User: The target is a DUF4242 domain-containing protein from the Bacteroidota/Chlorobiota group.

Target sequence: MTYRVLITKTLDVPKNLYHEVAKTEEDAKKLAQAKLLELEGDVAIVSTVSHGETRVLHRFETVRTP

Starting nanobody, numbered sequentially along its chain: QVQLVESGGGSVQAGGSLRLSCAASGQTSSINHVGWFRQAPGKEREGVAALFVDDGKEYYADSVKGRFTVSLDNAKNTVYLQMNSLKPEDTALYYCAAVLRRPVSPGSYRLIYYWGQGTQVTVSA

Modelled complex:
């Protein structure tokens, strides 16, 4: 079972900043949160990939503050 | 509400070491993870390290791996950044951040950042 971590930024032009695969869901969740912080991204998505299909499991978003 | 105060910055020659401190107060039991950032003149701010409070798992930017170590003293609610083998390119204003996590809907979370004011690190060639 593999878990995908995707970090995106949507401020100017939506673009993917980071993509990696993790072996466990817990590792993927922490990697997503750490990388979202490190890269100052807007959204982190954790998904599972099984039988050629991708299913979103967790979404982390940074709060926009004035 | 969380307040963060950094300290430990200063001037050091290349190859030297410094330890930064980030003292947290307020609702510190709600902190999910903490991080260190830096911003050099004329550059965008970048994250350098993160630490998860529940199990102590650490993450580092590639540029500092093997040289910097983040740690936590739970008794003092203080996060440290040990910086070894310092290089002139490490010169920056260093900030700590505390991140709270709130659920928004099933499987979705909002991350809320609280920032310190920063401490200056200057590394001479």
């Amino acid at each position: 079972m593999t878990y995908r971590v995707l970090i995106t930024k949507t401020l100017d032009v939506p673009k993917n900043l980071y993509h990696e695969v993790a072996k466990t869901e817990e590792d993927a969740k922490k990697l997503a949160q750490a990388k979202l912080l490190e890269l100052e991204g807007d959204v982190a998505i954790v998904s599972t990939v099984s039988h050629g299909e991708t299913r979103v499991l967790h979404r982390f978003e940074t709060v926009r503050t004035p | 509400q969380v307040q963060l105060v950094e300290s430990g910055g200063g001037s050091v020659q290349a190859g030297g070491s410094l330890r930064l401190s980030c003292a947290a107060s307020g609702q510190t039991s709600s902190i999910n993870h903490v991080g260190w950032f830096r911003q050099a003149p004329g550059k965008e701010r970048e994250g350098v390290a993160a630490l998860f409070v529940d199990d102590g798992k650490e993450y580092y930017a590639d540029s500092v791996k093997g040289r910097f170590t983040v740690s936590l003293d739970n008794a003092k609610n203080t996060v440290y950044l040990q910086m070894n083998s310092l290089k002139p390119e490490d010169t920056a204003l260093y900030y700590c951040a505390a991140v709270l996590r709130r659920p928004v809907s099933p499987g979705s979370y909002r991350l809320i950042y609280y920032w310190g004011q920063g401490t200056q690190v200057t590394v001479s060639a």

Every structure and binding effect discussed here is computed rather than measured.

What's the binding outcome of the nanobody mutant D55Y+R101H+Y109N?

Model: A large predicted reduction. In the starting binder, Asp55 in CDR2 forms a salt bridge with target Lys30. In CDR3, Arg101 hydrogen-bonds to target Gln33, and both it and Tyr109 rest against target Phe60. The mutant cannot be placed reliably, and no single change can be blamed. The start remains the running best.

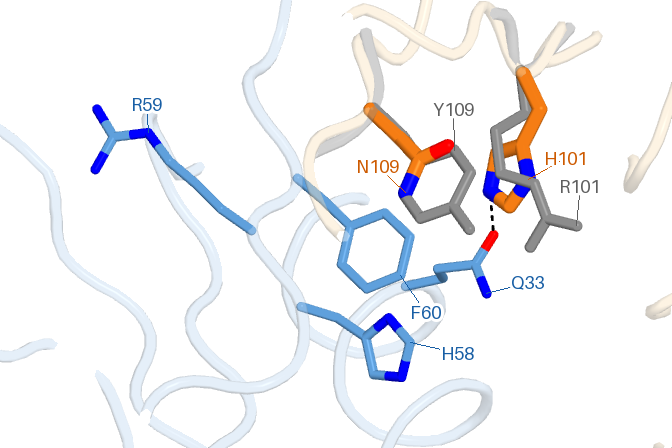
Y109N and R101H beside target Gln33, His58, Arg59 and Phe60, with old side chains gray, new ones orange and target residues blue. In every panel, a dashed line is a polar contact in that particular model; some don't hold up in repeat predictions, and the text doesn't count them.

User: Briefly, what is the binding consequence of F52W+R110Y?

Model: A steep predicted decline. Binder Phe52 in CDR2 lies against the target helix at Lys30, Gln33 and Ala34, while Arg110 in CDR3 pairs with target Glu61. No dependable pose emerges. Tryptophan may be too bulky here, but its effect is not isolated.

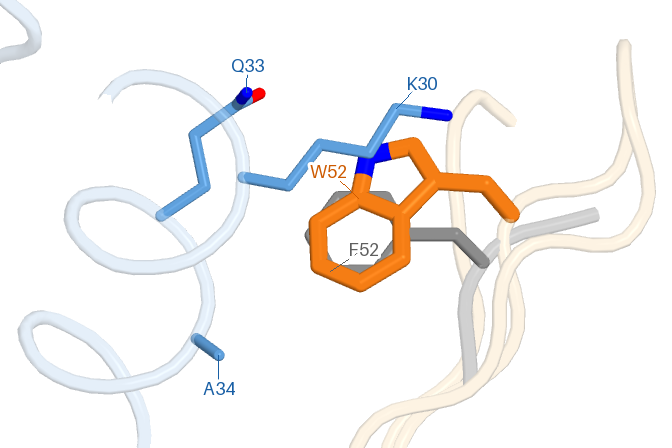
F52W beside target Lys30, Gln33 and Ala34.

User: What is the expected affinity change for G35P+V99T+G107E?

Model: None to speak of is predicted. Binder Pro35 in CDR1 leans on target Leu37, which glycine only grazed, and Thr99 keeps valine's contact there. Glu107 in CDR3 adds a hydrogen bond to target His58. However, binder Arg101 loses target Gln33 and Phe60, so gains and losses may cancel. The changes are not kept.

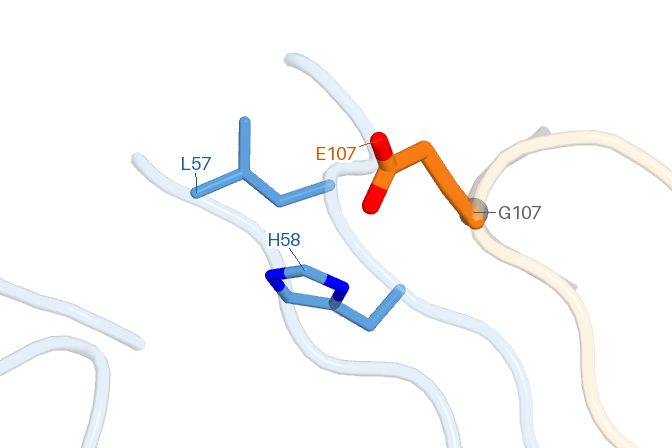
G107E beside target Leu57 and His58.

User: What's the binding outcome of K57R+R110K?

Model: A predicted improvement, making this the running best. Binder Lys57 in CDR2 hardly reaches the target, whereas Arg57 forms a salt bridge with target Asp27 and lies along Lys30 despite their like charges. Binder Lys110 keeps its contact with target Val63 but loses the Glu61 bridge. Arg57 looks the likelier contributor, though the changes come together.

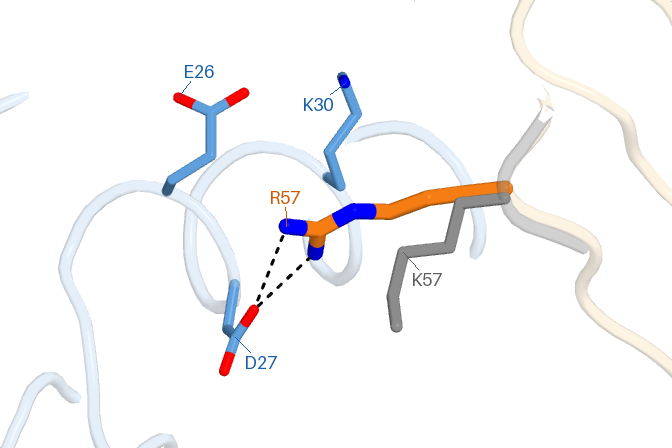
K57R beside target Glu26, Asp27 and Lys30.

User: Sum up the binding consequence of V34L+R101E.

Model: A predicted decline, so it is dropped. Binder Val34 in CDR1 just brushes target Leu37, and Leu34 makes no consistent contact. Binder Glu101 still hydrogen-bonds to target Gln33 but leaves Phe60, and binder Asn32 loses its bond to Gln33. Those losses may explain the result.

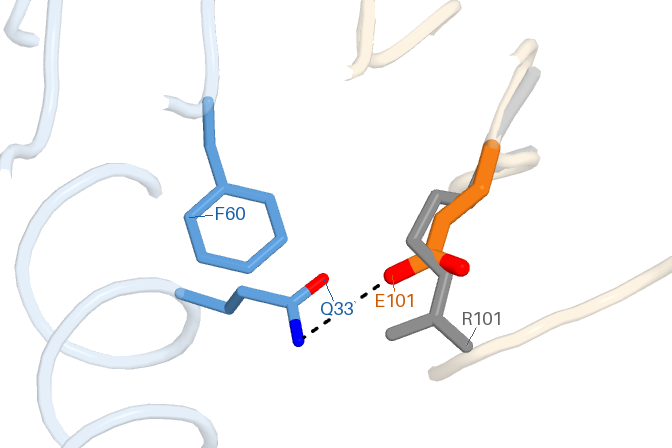
R101E beside target Gln33 and Phe60.

User: What affinity change is expected for G107W+S108Y?

Model: Essentially none is predicted, so the running best stands. Binder Trp107 merely preserves glycine's backbone hydrogen bond with target Arg59. Tyr108, replacing a scarcely engaged serine, lies against target Arg59 and Glu61 and hydrogen-bonds to the latter. Binder Arg101 loses its contacts, perhaps offsetting that gain.

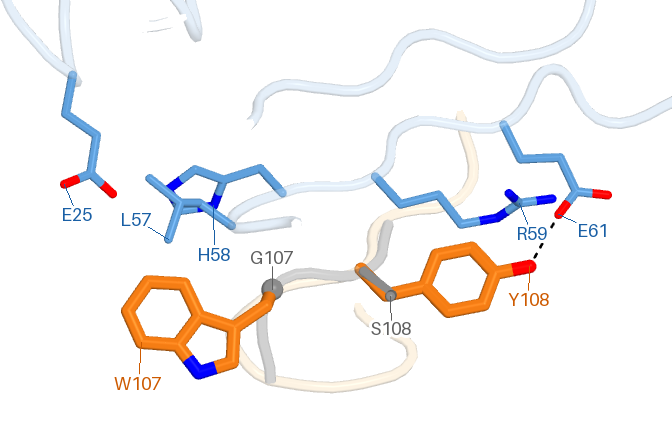
G107W and S108Y beside target Leu57, His58, Arg59 and Glu61.

User: What's the binding outcome of R57D?

Model: A predicted reduction, so Arg57 stays. Binder Asp57 trades the salt bridge with target Asp27 for one with target Lys30. Since binder Asp54 and Asp55 already pair with that lysine, a third acid probably adds less than a separate link to Asp27 does.

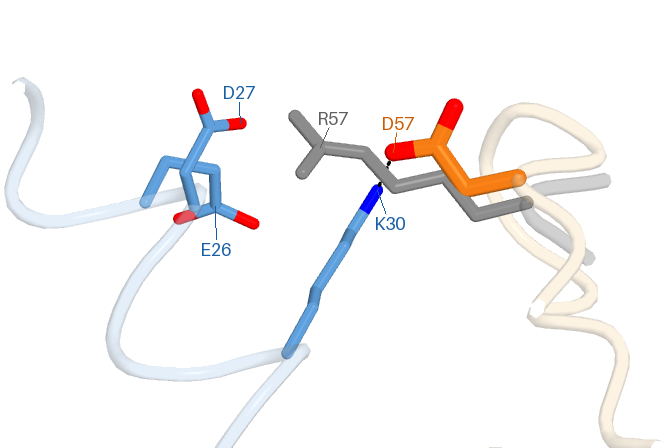
R57D beside target Glu26, Asp27 and Lys30.

User: Describe the binding consequence of G107L.

Model: A sharp predicted decline. Binder Gly107 pairs through its backbone with Arg59 on the target strand, and the leucine mutant has no trustworthy placement. The contacts do not explain why, and size alone seems insufficient, since tryptophan is tolerated alongside S108Y.

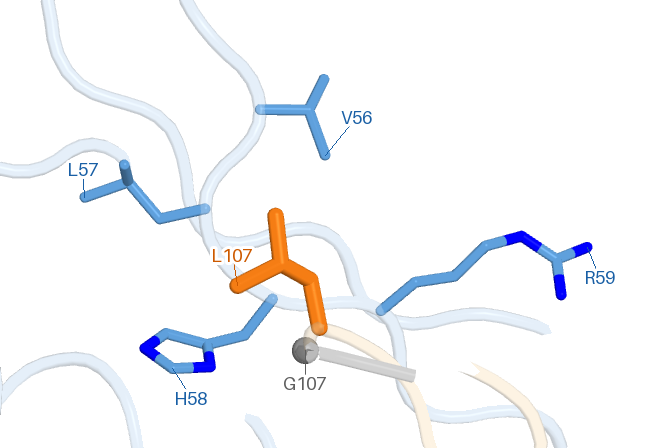
G107L laid onto the earlier design's pose, beside target Val56, Leu57, His58 and Arg59.

User: What is the expected affinity change for D54Y?

Model: A large predicted decrease, with no reliable pose. Binder Asp54 in CDR2 forms a salt bridge with target Lys30. Tyrosine removes the charge and adds a bulky ring, either of which could disturb this part of the site.

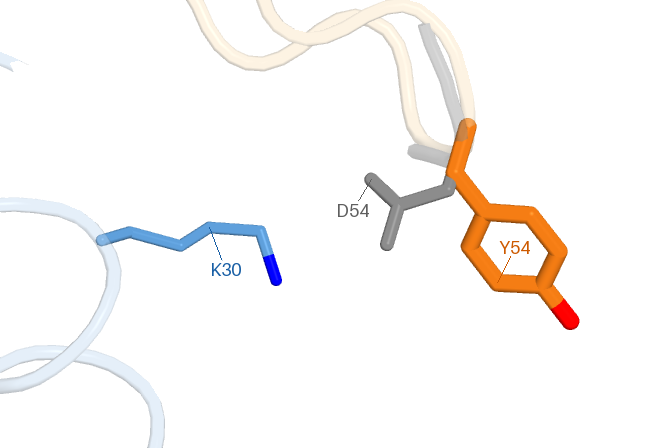
D54Y beside target Lys30.

User: What's the binding outcome of D54N+D55Y?

Model: A large predicted reduction. Both binder aspartates pair with target Lys30, and with both neutralized, the binder's placement becomes uncertain. Any relief of repulsion between Asp55 and target Glu26 apparently fails to compensate. The aspartates stay.

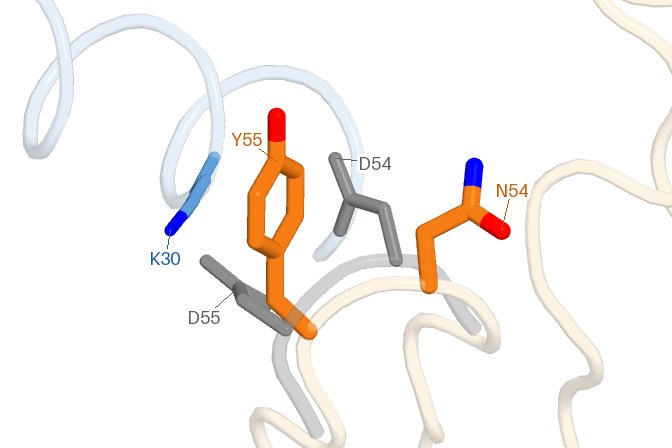
D54N and D55Y beside target Lys30.

User: In brief, what does Y59A do to binding?

Model: A steep predicted decline. Binder Tyr59 in CDR2 covers Lys30, Leu31 and Ala34 on the target helix. Alanine's methyl group presumably cannot replace that broad surface, and the mutant finds no convincing pose.

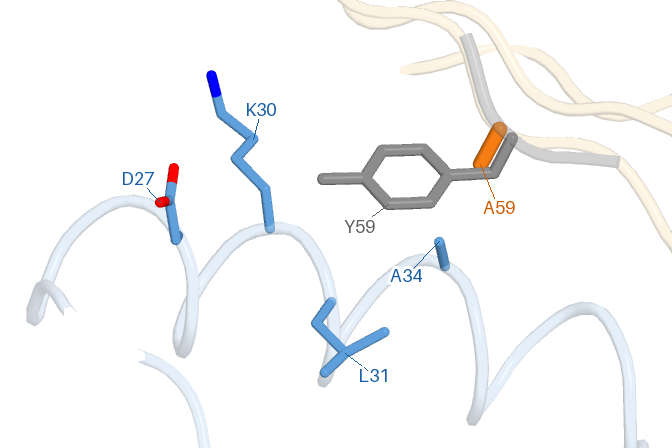
Y59A beside target Asp27, Lys30, Leu31 and Ala34.

User: What is the expected affinity change for G107I+S108V+Y113H?

Model: A predicted increase, giving a new running best. In CDR3, Ile107 adds contact with target Leu57, Val108 settles against target Arg59, and His113 keeps tyrosine's contacts with target Leu37 and Thr62. Binder Lys110 also gains a salt bridge with target Glu61. Beta-branched residues may suit this strand pairing, but the result credits no individual change.

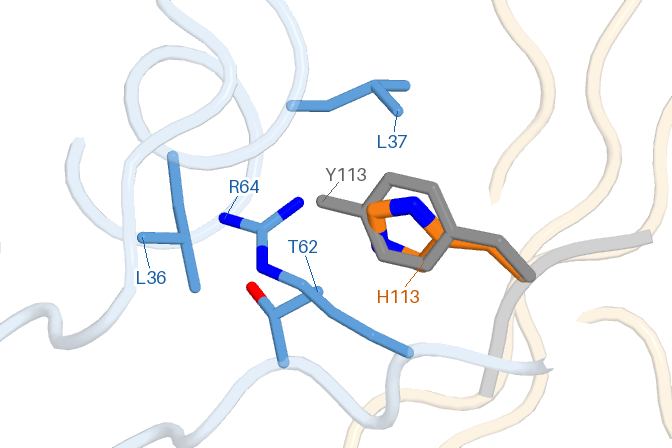
Y113H beside target Leu36, Leu37, Thr62 and Arg64.

User: What's the binding outcome of G35L+D55E+I107F?

Model: A large predicted reduction. All three binder residues grow: Gly35 near target Leu37, Asp55 paired with target Lys30, and Ile107 against target Leu57. Crowding is plausible, but without a dependable pose the cause stays open.

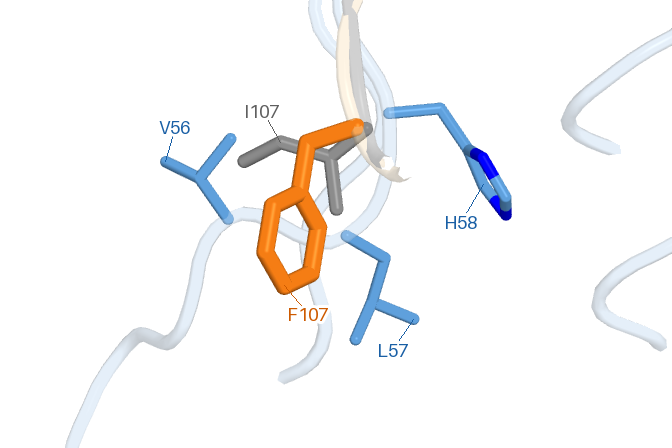
I107F beside target Val56, Leu57 and His58.

User: Briefly describe the binding consequence of I107G.

Model: A predicted improvement, and this becomes the running best. Glycine gives up target Leu57 but keeps the backbone bond with Arg59. Farther along, binder His113 gains backbone hydrogen bonds with target Val63 and Thr65, and binder Tyr114 meets Thr65. Glycine's flexibility may let CDR3 follow the strand farther. This suggests the earlier gain comes from S108V, Y113H or both.

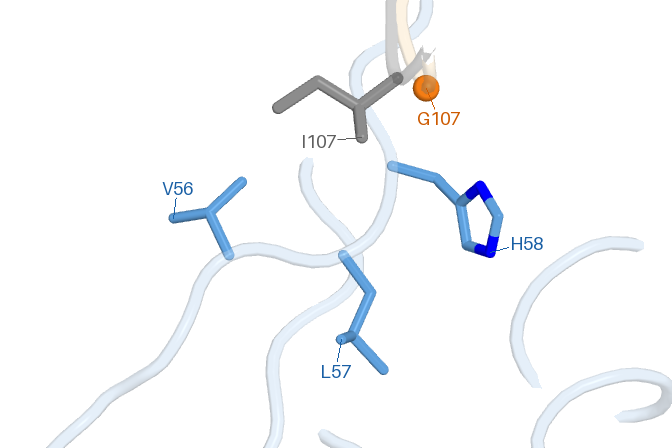
I107G beside target Val56, Leu57 and His58.

User: What affinity change is expected for F52T+L111K?

Model: A large predicted decrease, with no reliable placement. Threonine removes binder Phe52's ring from the target helix, while lysine puts a charge where binder Leu111 meets target Phe60. Either could spoil nonpolar packing.

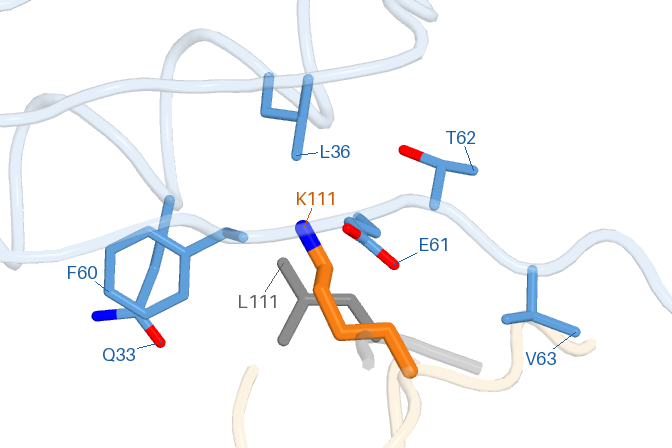
L111K laid onto the earlier design's pose, beside target Gln33, Leu36 and Phe60 through Val63.

User: What's the binding outcome of G35R+R57K+L111V?

Model: A large predicted reduction, despite new contacts. Binder Arg35 touches target Ala34 and Leu37 and pairs with Glu38, while binder Val111 keeps leucine's contacts and adds target Thr62. But binder Lys57 loses the bridge to target Asp27, and binder Asn32 and Phe52 both lose target Gln33. These losses may outweigh the gains, though no change is isolated.

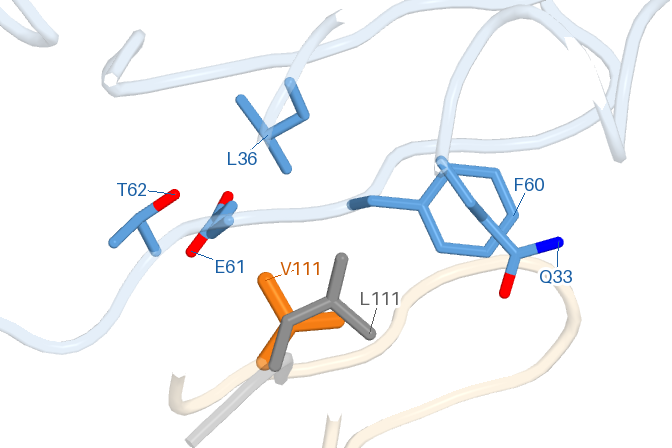
L111V beside target Gln33, Leu36, Phe60, Glu61 and Thr62.

User: Which design is best overall?

Model: The one carrying K57R+S108V+R110K+Y113H, with position 107 back at glycine. It is predicted to bind far better than the start, with moderate confidence in the modelled interface.

Final sequence: QVQLVESGGGSVQAGGSLRLSCAASGQTSSINHVGWFRQAPGKEREGVAALFVDDGREYYADSVKGRFTVSLDNAKNTVYLQMNSLKPEDTALYYCAAVLRRPVSPGVYKLIHYWGQGTQVTVSA

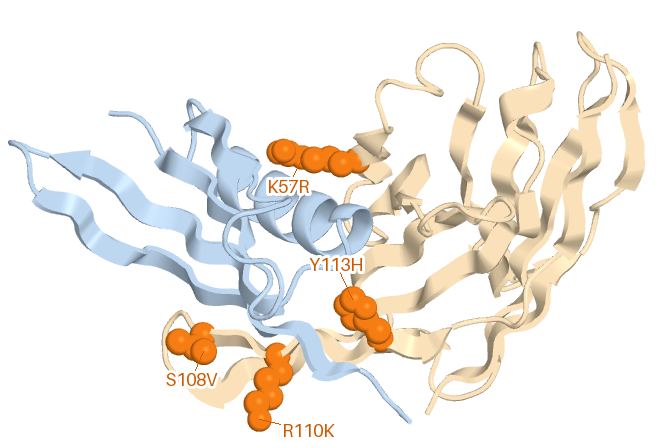
The whole final complex, with the target pale blue, the binder pale orange and side chains that differ from the start as orange spheres.

User: What does this target want from a binder?

Model: Along the target helix, the predictions favor matched charges beside aromatic packing. That means aspartates at binder positions 54 and 55 for target Lys30, arginine at 57 for target Asp27, and binder Phe52 and Tyr59 over target Lys30 and Ala34. Single changes support Asp54, Arg57 and Tyr59, while the evidence for Phe52 and Asp55 comes from combined changes. Binder Asn32 and Arg101 supply hydrogen bonds to target Gln33, and framework Phe37 and Arg45, never varied, meet target Leu37 and Glu40.

Along the target strand, the predictions favor a CDR3 that pairs backbone to backbone through Gly107, Tyr109, Leu111 and His113. Tyr109 and Leu111 also offer nonpolar surface to target Phe60, and Val108 and His113 are favored as a pair. Glycine beats both leucine and isoleucine at 107 in direct comparisons.

The predictions disfavor neutralizing the CDR2 acids, placing an acid at 57, or stripping the aromatic rings from the helix contact. They also caution against adding contacts at the expense of existing ones, since a new salt bridge or larger side chain often brings no predicted gain.